Side-chain substitutions in an antibody Fv against a bacterial DnaD domain protein

Target sequence: MSHIFKYISNNLEMIQSPIKVQQLEYILNDFKDNKLDIVTVATDYCKENNKGINYLIKVLENWNKEGVDTKDK

Starting Fv: VH: EVQLVESGPSLVKPSQTLSLTCSVTGDSITNNAWNWIRKFPGNKLEFMGYIFKDGSTFYKPSLKSRISITRDTSKNQYFLQLNSVTAEDTATYYCARIDVTSLKLLNSFDYWGQGTSVTVSS VL: DIQMTQTTSSLSASLGDGITISCRASQDIYNLLNWYQQKPDGTVKLLIYYASNLHSGVPSRFSGSGSGTDYSLTISNLEQEDIATYFCQQGFDDPATFGGGTKLEIK

Predicted complex (target, then binder):
């Protein structure tokens, strides 16, 4: 979990809201063995499109609902 | 069953510090997130900030230089301090809870106090 | 900051009627839209969260709908206790922001 948040802060933005941290933890707990791969792809996507943490949360939430893994994406 | 009650002075002079208390029953302030929201004359609501279950805080950026939110876990109370007030800080001040145990609820204010009216005037 | 607009500042309706209150966001908020009721005595209650979910203890005559930038609160079969001001609030981007409120009066 800490490596994931470090990647987000280094590549996107520092998360200043504890509630946003809690929201991300809930979403990420549904991704079992592929958390870092999914977060890396989603964070890079947000960075490339000039989107922030709120959009990252939405992307991860949608991917979780769709059962997305990092293969083929 | 969760209740929040605001208390503090109803009149504060300009340049002074506004200090308010929220007394909480039905939940521990070491759970969830505990907020201050104010309503200006004309019905405009403004989120001000919160103290999180672990004691960390988040403040609206425009208020960050003047605001402090603290707590006393032994009394189950949390506090607002707003420094250097002006007439523009005249408002009704509310405390409110965010339930952070549910993904769908952690962006809403599920319980509010009844509010306390504060006038900033000479 | 995301601007939340409730263009109707007051409404008047009869007991038993249905009414709809509108709320518009300045950008997509992805259904992170909540509705609150503030009664004349000052008490505030959460009615609807995440656009359409009823909060615990809220009568089923309240419902929420919408998506994108446009959201609505519907109150059917109006009762005297529904005299209040209704606020929308977005929870998508910090800081949380509120609509200007819609005051409901029963004639």
């Amino acid at each position: 979990m800490s490596h994931i948040f470090k990647y987000i802060s280094n590549n996107l933005e520092m998360i200043q809201s504890p509630i946003k941290v809690q929201q991300l933890e809930y979403i990420l707990n549904d991704f079992k063995d592929n958390k870092l791969d999914i977060v890396t792809v989603a964070t890079d996507y947000c960075k490339e499109n000039n989107k922030g943490i709120n959009y990252l949360i939405k992307v991860l939430e949608n991917w979780n609902k769709e059962g997305v893994d990092t293969k083929d994406k | 069953e969760v209740q929040l009650v605001e208390s503090g002075p109803s009149l504060v002079k300009p340049s002074q510090t506004l200090s308010l208390t929220c007394s909480v029953t039905g939940d521990s302030i070491t759970n969830n997130a505990w907020n201050w929201i104010r309503k200006f004359p004309g019905n405009k609501l403004e989120f001000m900030g919160y103290i999180f279950k672990d004691g960390s805080t988040f403040y609206k950026p425009s208020l960050k230089s003047r605001i402090s939110i603290t707590r006393d876990t032994s009394k189950n109370q949390y506090f607002l301090q707003l420094n250097s007030v002006t007439a523009e800080d005249t408002a009704t001040y509310y405390c409110a809870r965010i339930d952070v145990t549910s993904l769908k609820l952690l962006n809403s204010f599920d319980y509010w106090g009844q509010g306390t009216s504060v006038t900033v005037s000479s | 900051d995301i601007q939340m607009t409730q263009t109707t500042s007051s409404l008047s309706a009869s007991l038993g009627d249905g009414i709809t209150i509108s709320c518009r966001a300045s950008q997509d908020i992805y259904n992170l839209l909540n509705w609150y009721q503030q009664k004349p005595d000052g008490t505030v209650k959460l009615l609807i969260y995440y656009a359409s979910n009823l909060h615990s203890g809220v009568p089923s005559r309240f419902s929420g709908s919408g998506s994108g930038t446009d959201y609505s609160l519907t109150i059917s079969n109006l009762e005297q206790e529904d005299i209040a001001t209704y606020f929308c609030q977005q929870g998508f981007d910090d800081p949380a922001t509120f609509g200007g409120g819609t005051k409901l009066e029963i004639k």

The target is a bacterial DnaD domain protein, possibly a single domain of it. All structures and binding effects described here are computed, and none is measured. Residues are numbered sequentially along each chain, not by an antibody numbering scheme, and the binder's residues are marked VH or VL.

The site is largely helical. One part runs from target S17, in a loop, through the helical residues P18, I19, K20, Q22, Q23 and Y26. VH covers most of this stretch, surrounding target I19 with A33, Y50, F52, I98, V100 and L106. The other part includes target N54, Y55 and K58, which face VL Y30, F92 and D93. Each mutant is built on the working design, the best one so far, and compared with it.

Mutant 1. With VH Y50->I, the modelled interface deteriorates sharply. In CDR-H2, the tyrosine lies against target P18 and I19 and hydrogen-bonds to target S17 and the backbone of I19. Isoleucine keeps the hydrophobic character but is shorter and has no hydroxyl. The mutant cannot be placed on the target reliably, which suggests that the ring and its hydrogen bonds help anchor the Fv. The starting Fv remains the working design.

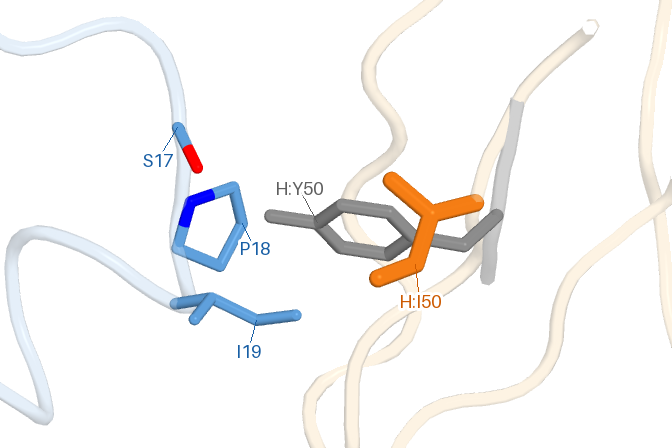
VH Y50->I is laid onto the earlier design's pose beside target S17, P18 and I19, with the old side chain gray, the new one orange and target residues blue. Each close-up shows one of several predicted models, with close polar atoms joined by dashes; the text follows the consensus of the predictions, so the two can differ.

Mutant 2. VH L103->P outperforms the working design in silico. The leucine, in CDR-H3, touches target Q23, Y26 and I27, whereas the proline keeps only Y26. A smaller contact patch does not explain a gain. Proline restricts the backbone and may favor a suitable loop shape, but that is an inference. The substitution is carried forward.

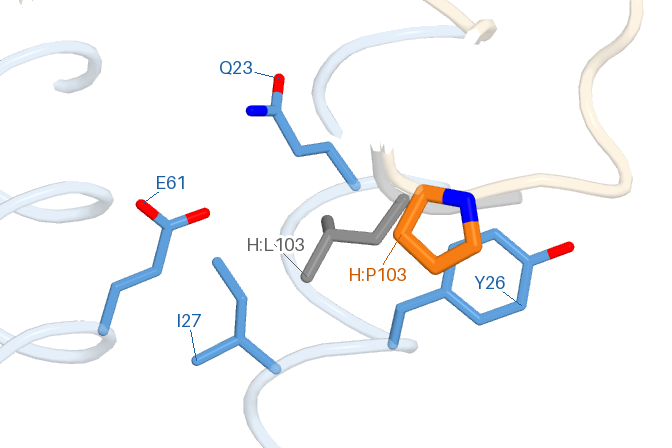
VH L103->P is shown with target Q23, Y26, I27 and E61.

Mutant 3. The pair VL L32->D/Y50->K is predicted to bind better. VL L32, in CDR-L1, only grazes target K58, while the aspartate forms a salt bridge with it. In CDR-L2, VL Y50 gives up a hydrogen bond to that same lysine, and its replacement brings a positive charge close to it, which is normally unfavorable. Elsewhere, VH N107 gains a hydrogen bond to target Q23, and VL F92 comes to rest against target K58. The salt bridge plausibly outweighs the repulsion, though neither substitution is tested alone. Both enter the working design.

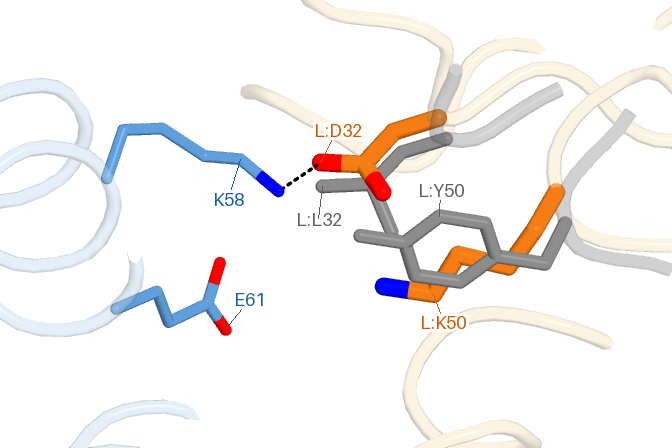
VL L32->D/Y50->K is shown with target K58 and E61.

Mutant 4. The modelled interaction gets stronger with VL G91->S. Glycine and serine alike make only marginal contact with target K20, so the contacts do not account for the result. Serine is less flexible and might steady CDR-L3, where the neighboring VL F92 and D93 engage the target. It is kept.

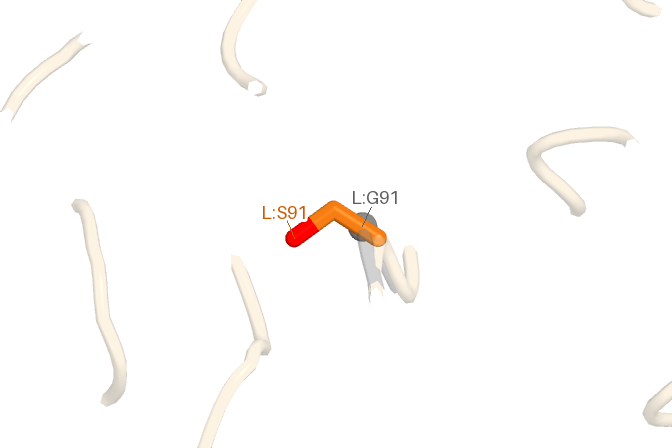
VL G91->S is shown, with no target residue near enough to be drawn.

Mutant 5. VH K53->N/VL D94->F underperforms in silico by a wide margin. VH K53, in CDR-H2, hydrogen-bonds to target Q22, but the shorter asparagine makes no lasting contact. VL D94, in CDR-L3, sits at the fringe of target S17 and K20, and the phenylalanine finds no steady partner. New packing of VH F58 against target P18 and of VL D93 against target N54 does not compensate. The cause could be the lost hydrogen bond, the loss of a negative charge near target K20, or both. Neither substitution is kept.

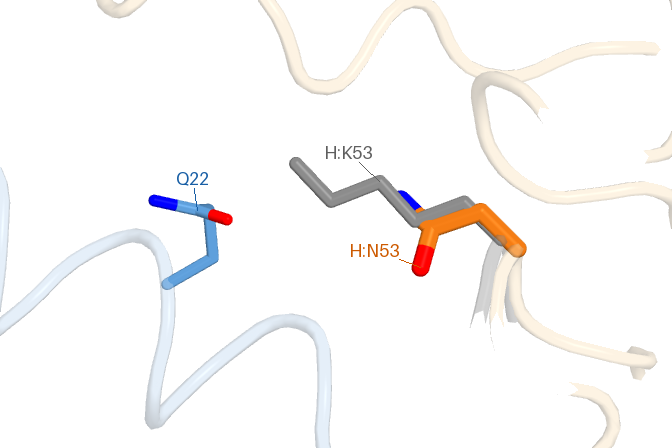
VH K53->N is shown with target Q22.

Mutant 6. VH K104->P leaves the modelled interface about the same. Neither residue makes sustained contact with the target. This CDR-H3 position accepts a proline but, unlike its neighbor in mutant 2, gains nothing from it. The lysine stays.

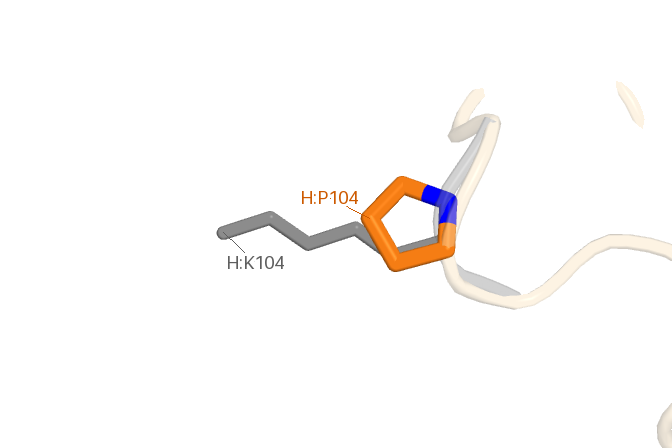
VH K104->P is shown, with no target residue within drawing range.

Mutant 7. VH T57->V/VL Y30->H performs on a par with the working design in silico. Threonine and valine are similar in shape, and each only brushes target P18 from CDR-H2. In CDR-L1, histidine lies against target Y55 and K58 as the tyrosine does, so a smaller ring appears able to do the same job. The pair is not adopted.

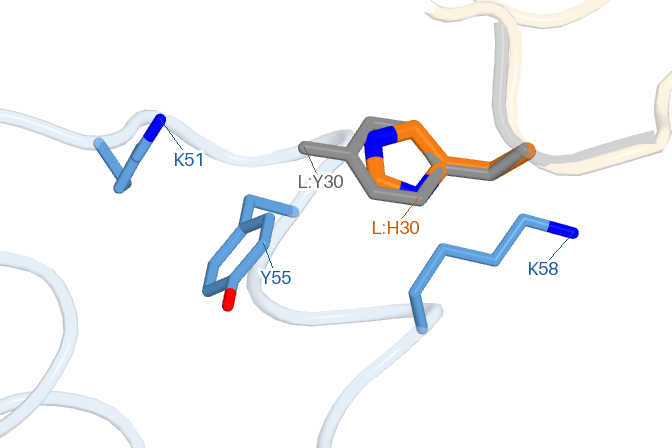
VL Y30->H is shown with target K51, Y55 and K58.

Mutant 8. For VH V100->A/VL Y30->K, predicted binding is essentially unchanged. In CDR-H3, alanine loses the valine's packing against target I19 but retains the backbone hydrogen bond to target Y26, which needs no particular side chain. VL K30 gives up target Y55, stays against target K58 and adds a backbone hydrogen bond to it. VH F52 and L106 also pick up contact with target Q22. Losses and gains may cancel, and the working design stands.

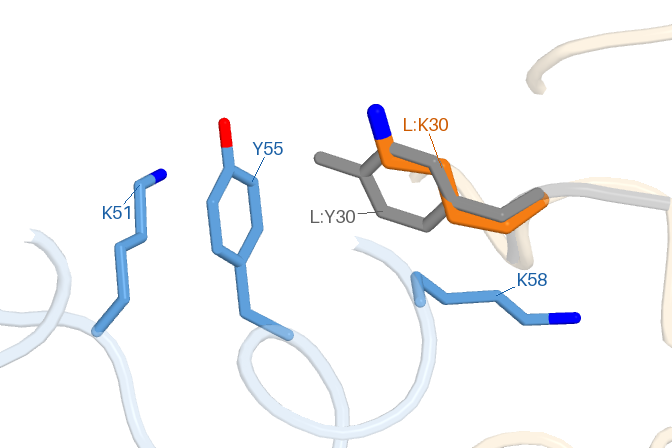
VL Y30->K is shown with target K51, Y55 and K58.

Mutant 9. VL K50->H makes no clear difference to the modelled interaction. In the working design, this lysine only skims target E61, and the histidine is similarly peripheral to target K58. VL D93 gains packing against target N54. Since the lysine can be replaced without evident cost, the gain in mutant 3 more likely comes from VL D32, although removal of the tyrosine could also matter. VL K50 is retained.

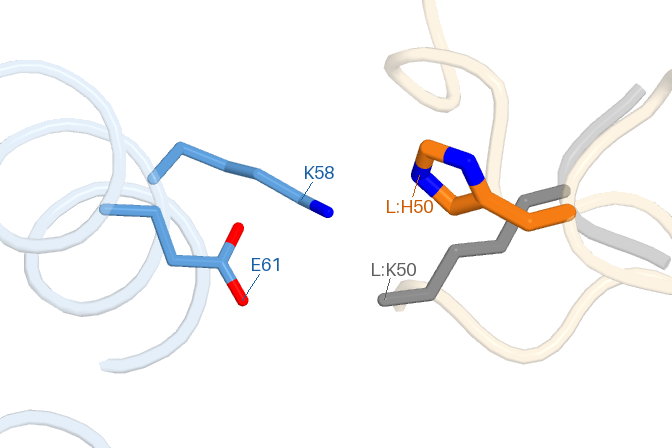
VL K50->H is shown with target K58 and E61.

Mutant 10. The reversion VH P103->L is predicted to bind about as well as the working design. Leucine recovers target Q23 and I27 alongside Y26. VH F52 also reaches target Q22, and the backbone of VH T101 hydrogen-bonds to target Y26. The advantage of proline in mutant 2 is thus not evident once the VL substitutions are present, so it may depend on the rest of the design. Proline stays, but either residue appears to serve.

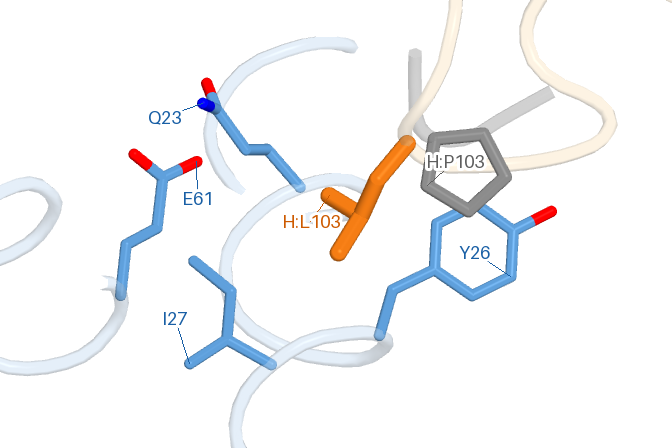
VH P103->L is shown with target Q23, Y26, I27 and E61.

Mutant 11. The modelled interaction gets weaker with VH F52->L. The phenylalanine in CDR-H2 spans target P18 and I19, whereas leucine reaches only P18. The effects spread: VH K53 loses its hydrogen bond to target Q22, VH P103 and L106 lose target Y26, and VL K50 lies close to the like-charged target K58. VH S56 gains contact with target P18, but this is not enough. The broad ring seems to set how the Fv sits on the helix, and it is retained.

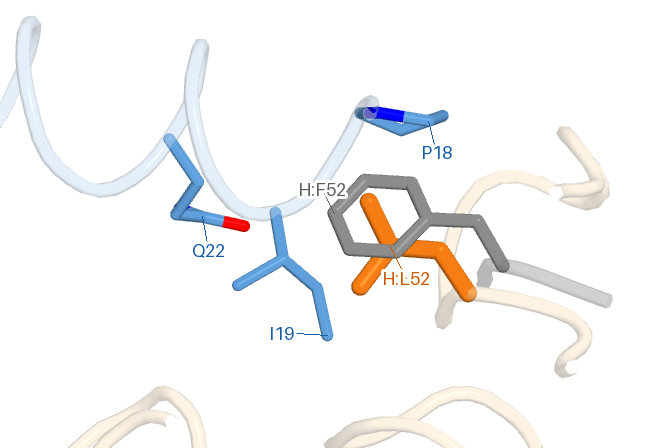
VH F52->L is shown with target P18, I19 and Q22.

Mutant 12. VH F52->L/VL S91->D is predicted to bind worse than the working design. The leucine again misses target I19, and VH K53 again loses target Q22. VH L106 comes away from target I19 and Y26, and VL K50 nears target K58, while VH S56 and V100 gain contact with target P18 and Q22, respectively. An aspartate could in principle pair with target K20, but VL D91 stays as marginal to it as the serine. The pattern resembles mutant 11, pointing to the missing ring as the likely cause. Both substitutions are dropped.

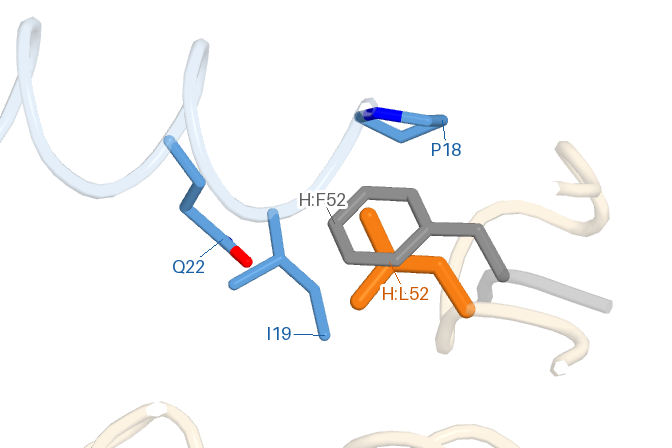
VH F52->L, as it appears in mutant 12, is shown with target P18, I19 and Q22.

Mutant 13. With VH S56->I, the modelled interface neither improves nor deteriorates appreciably. The serine in CDR-H2 scarcely reaches target P18, and isoleucine makes full contact. Although a hydrophobic side chain suits a proline ring, the added packing brings no evident benefit. Serine remains.

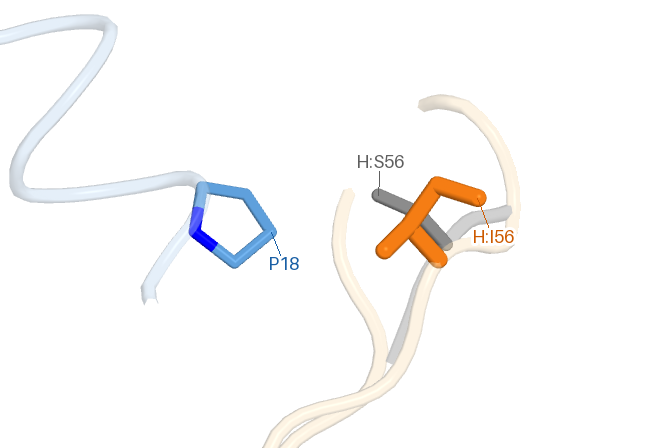
VH S56->I is shown with target P18.

Mutant 14. VH F58->Y roughly matches the working design in silico. The phenylalanine in CDR-H2 rests against target Q16 and S17, and the tyrosine keeps only S17. VL D94 gains a hydrogen bond to target S17, perhaps offsetting that loss. Either ring seems acceptable beside this target loop, and phenylalanine is kept.

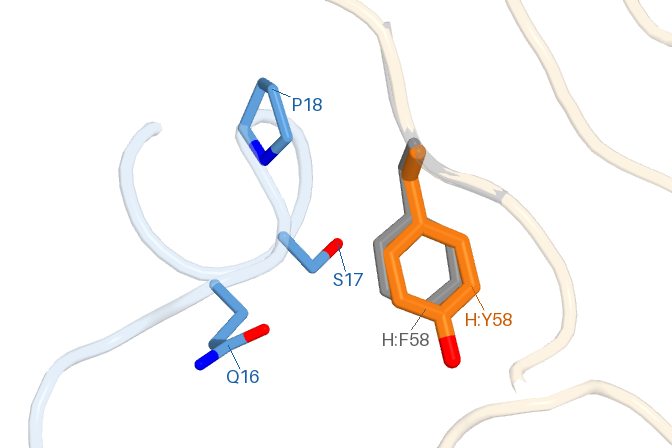
VH F58->Y is shown with target Q16, S17 and P18.

Mutant 15. VH S56->Q holds the modelled interaction at about the same strength. Glutamine extends far enough to lie against target P18, which the serine hardly meets. As with isoleucine, the extra contact yields no clear gain, suggesting a tolerant position at the edge of the site. The working design is unchanged.

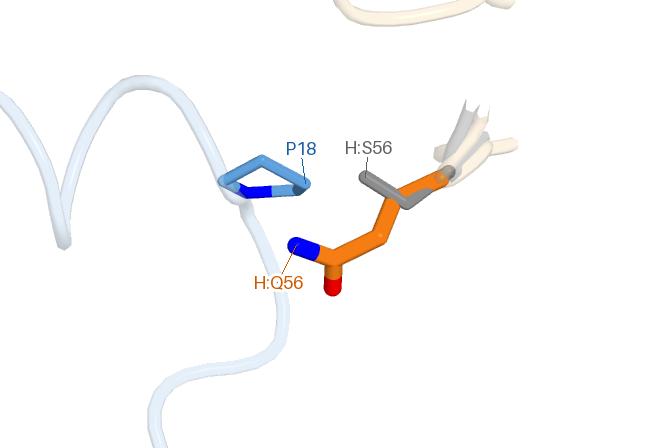
VH S56->Q is shown with target P18.

The best design overall is mutant 4, which carries VH L103->P and VL L32->D/Y50->K/G91->S. It is predicted to bind far better than the starting Fv, with moderate confidence in the modelled interface.

Final Fv: VH: EVQLVESGPSLVKPSQTLSLTCSVTGDSITNNAWNWIRKFPGNKLEFMGYIFKDGSTFYKPSLKSRISITRDTSKNQYFLQLNSVTAEDTATYYCARIDVTSPKLLNSFDYWGQGTSVTVSS VL: DIQMTQTTSSLSASLGDGITISCRASQDIYNDLNWYQQKPDGTVKLLIYKASNLHSGVPSRFSGSGSGTDYSLTISNLEQEDIATYFCQQSFDDPATFGGGTKLEIK

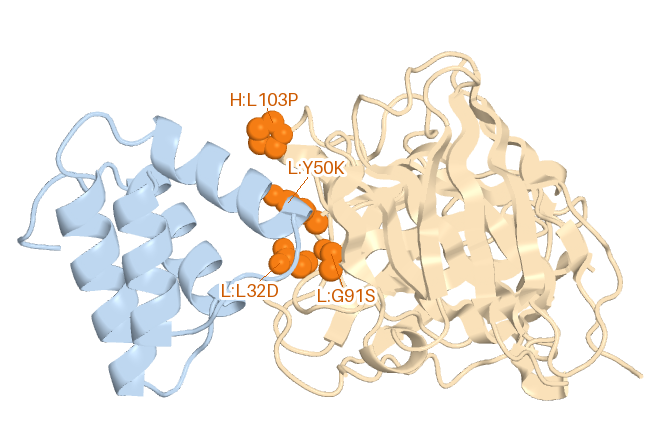
The whole final complex is shown with the target pale blue, the binder pale orange and the side chains that differ from the start as orange spheres.

For this target, the predictions favor a hydrophobic pocket around target P18 and I19, built on a tyrosine at VH 50 that also hydrogen-bonds and a phenylalanine at VH 52. VH A33, I98, V100 and L106 complete the pocket. Polar partners surround it: VH K53 for target Q22, VH N107 for target Q23, and VL D93 and the backbone of VL F92 for target N54. Target K58 appears to suit an acidic residue at VL 32, with VL Y30 and F92 alongside. Serine is favored over glycine at VL 91, and either proline or leucine at VH 103 can cover target Y26.

The predictions argue against trading the ring at VH 50 or 52 for a smaller aliphatic side chain, and against combining VH K53->N with VL D94->F. VH 56, 57, 58 and 104 and VL 30 and 50 tolerate the alternatives tried on the later design, but added contact at the rim is not, by itself, predicted to strengthen binding.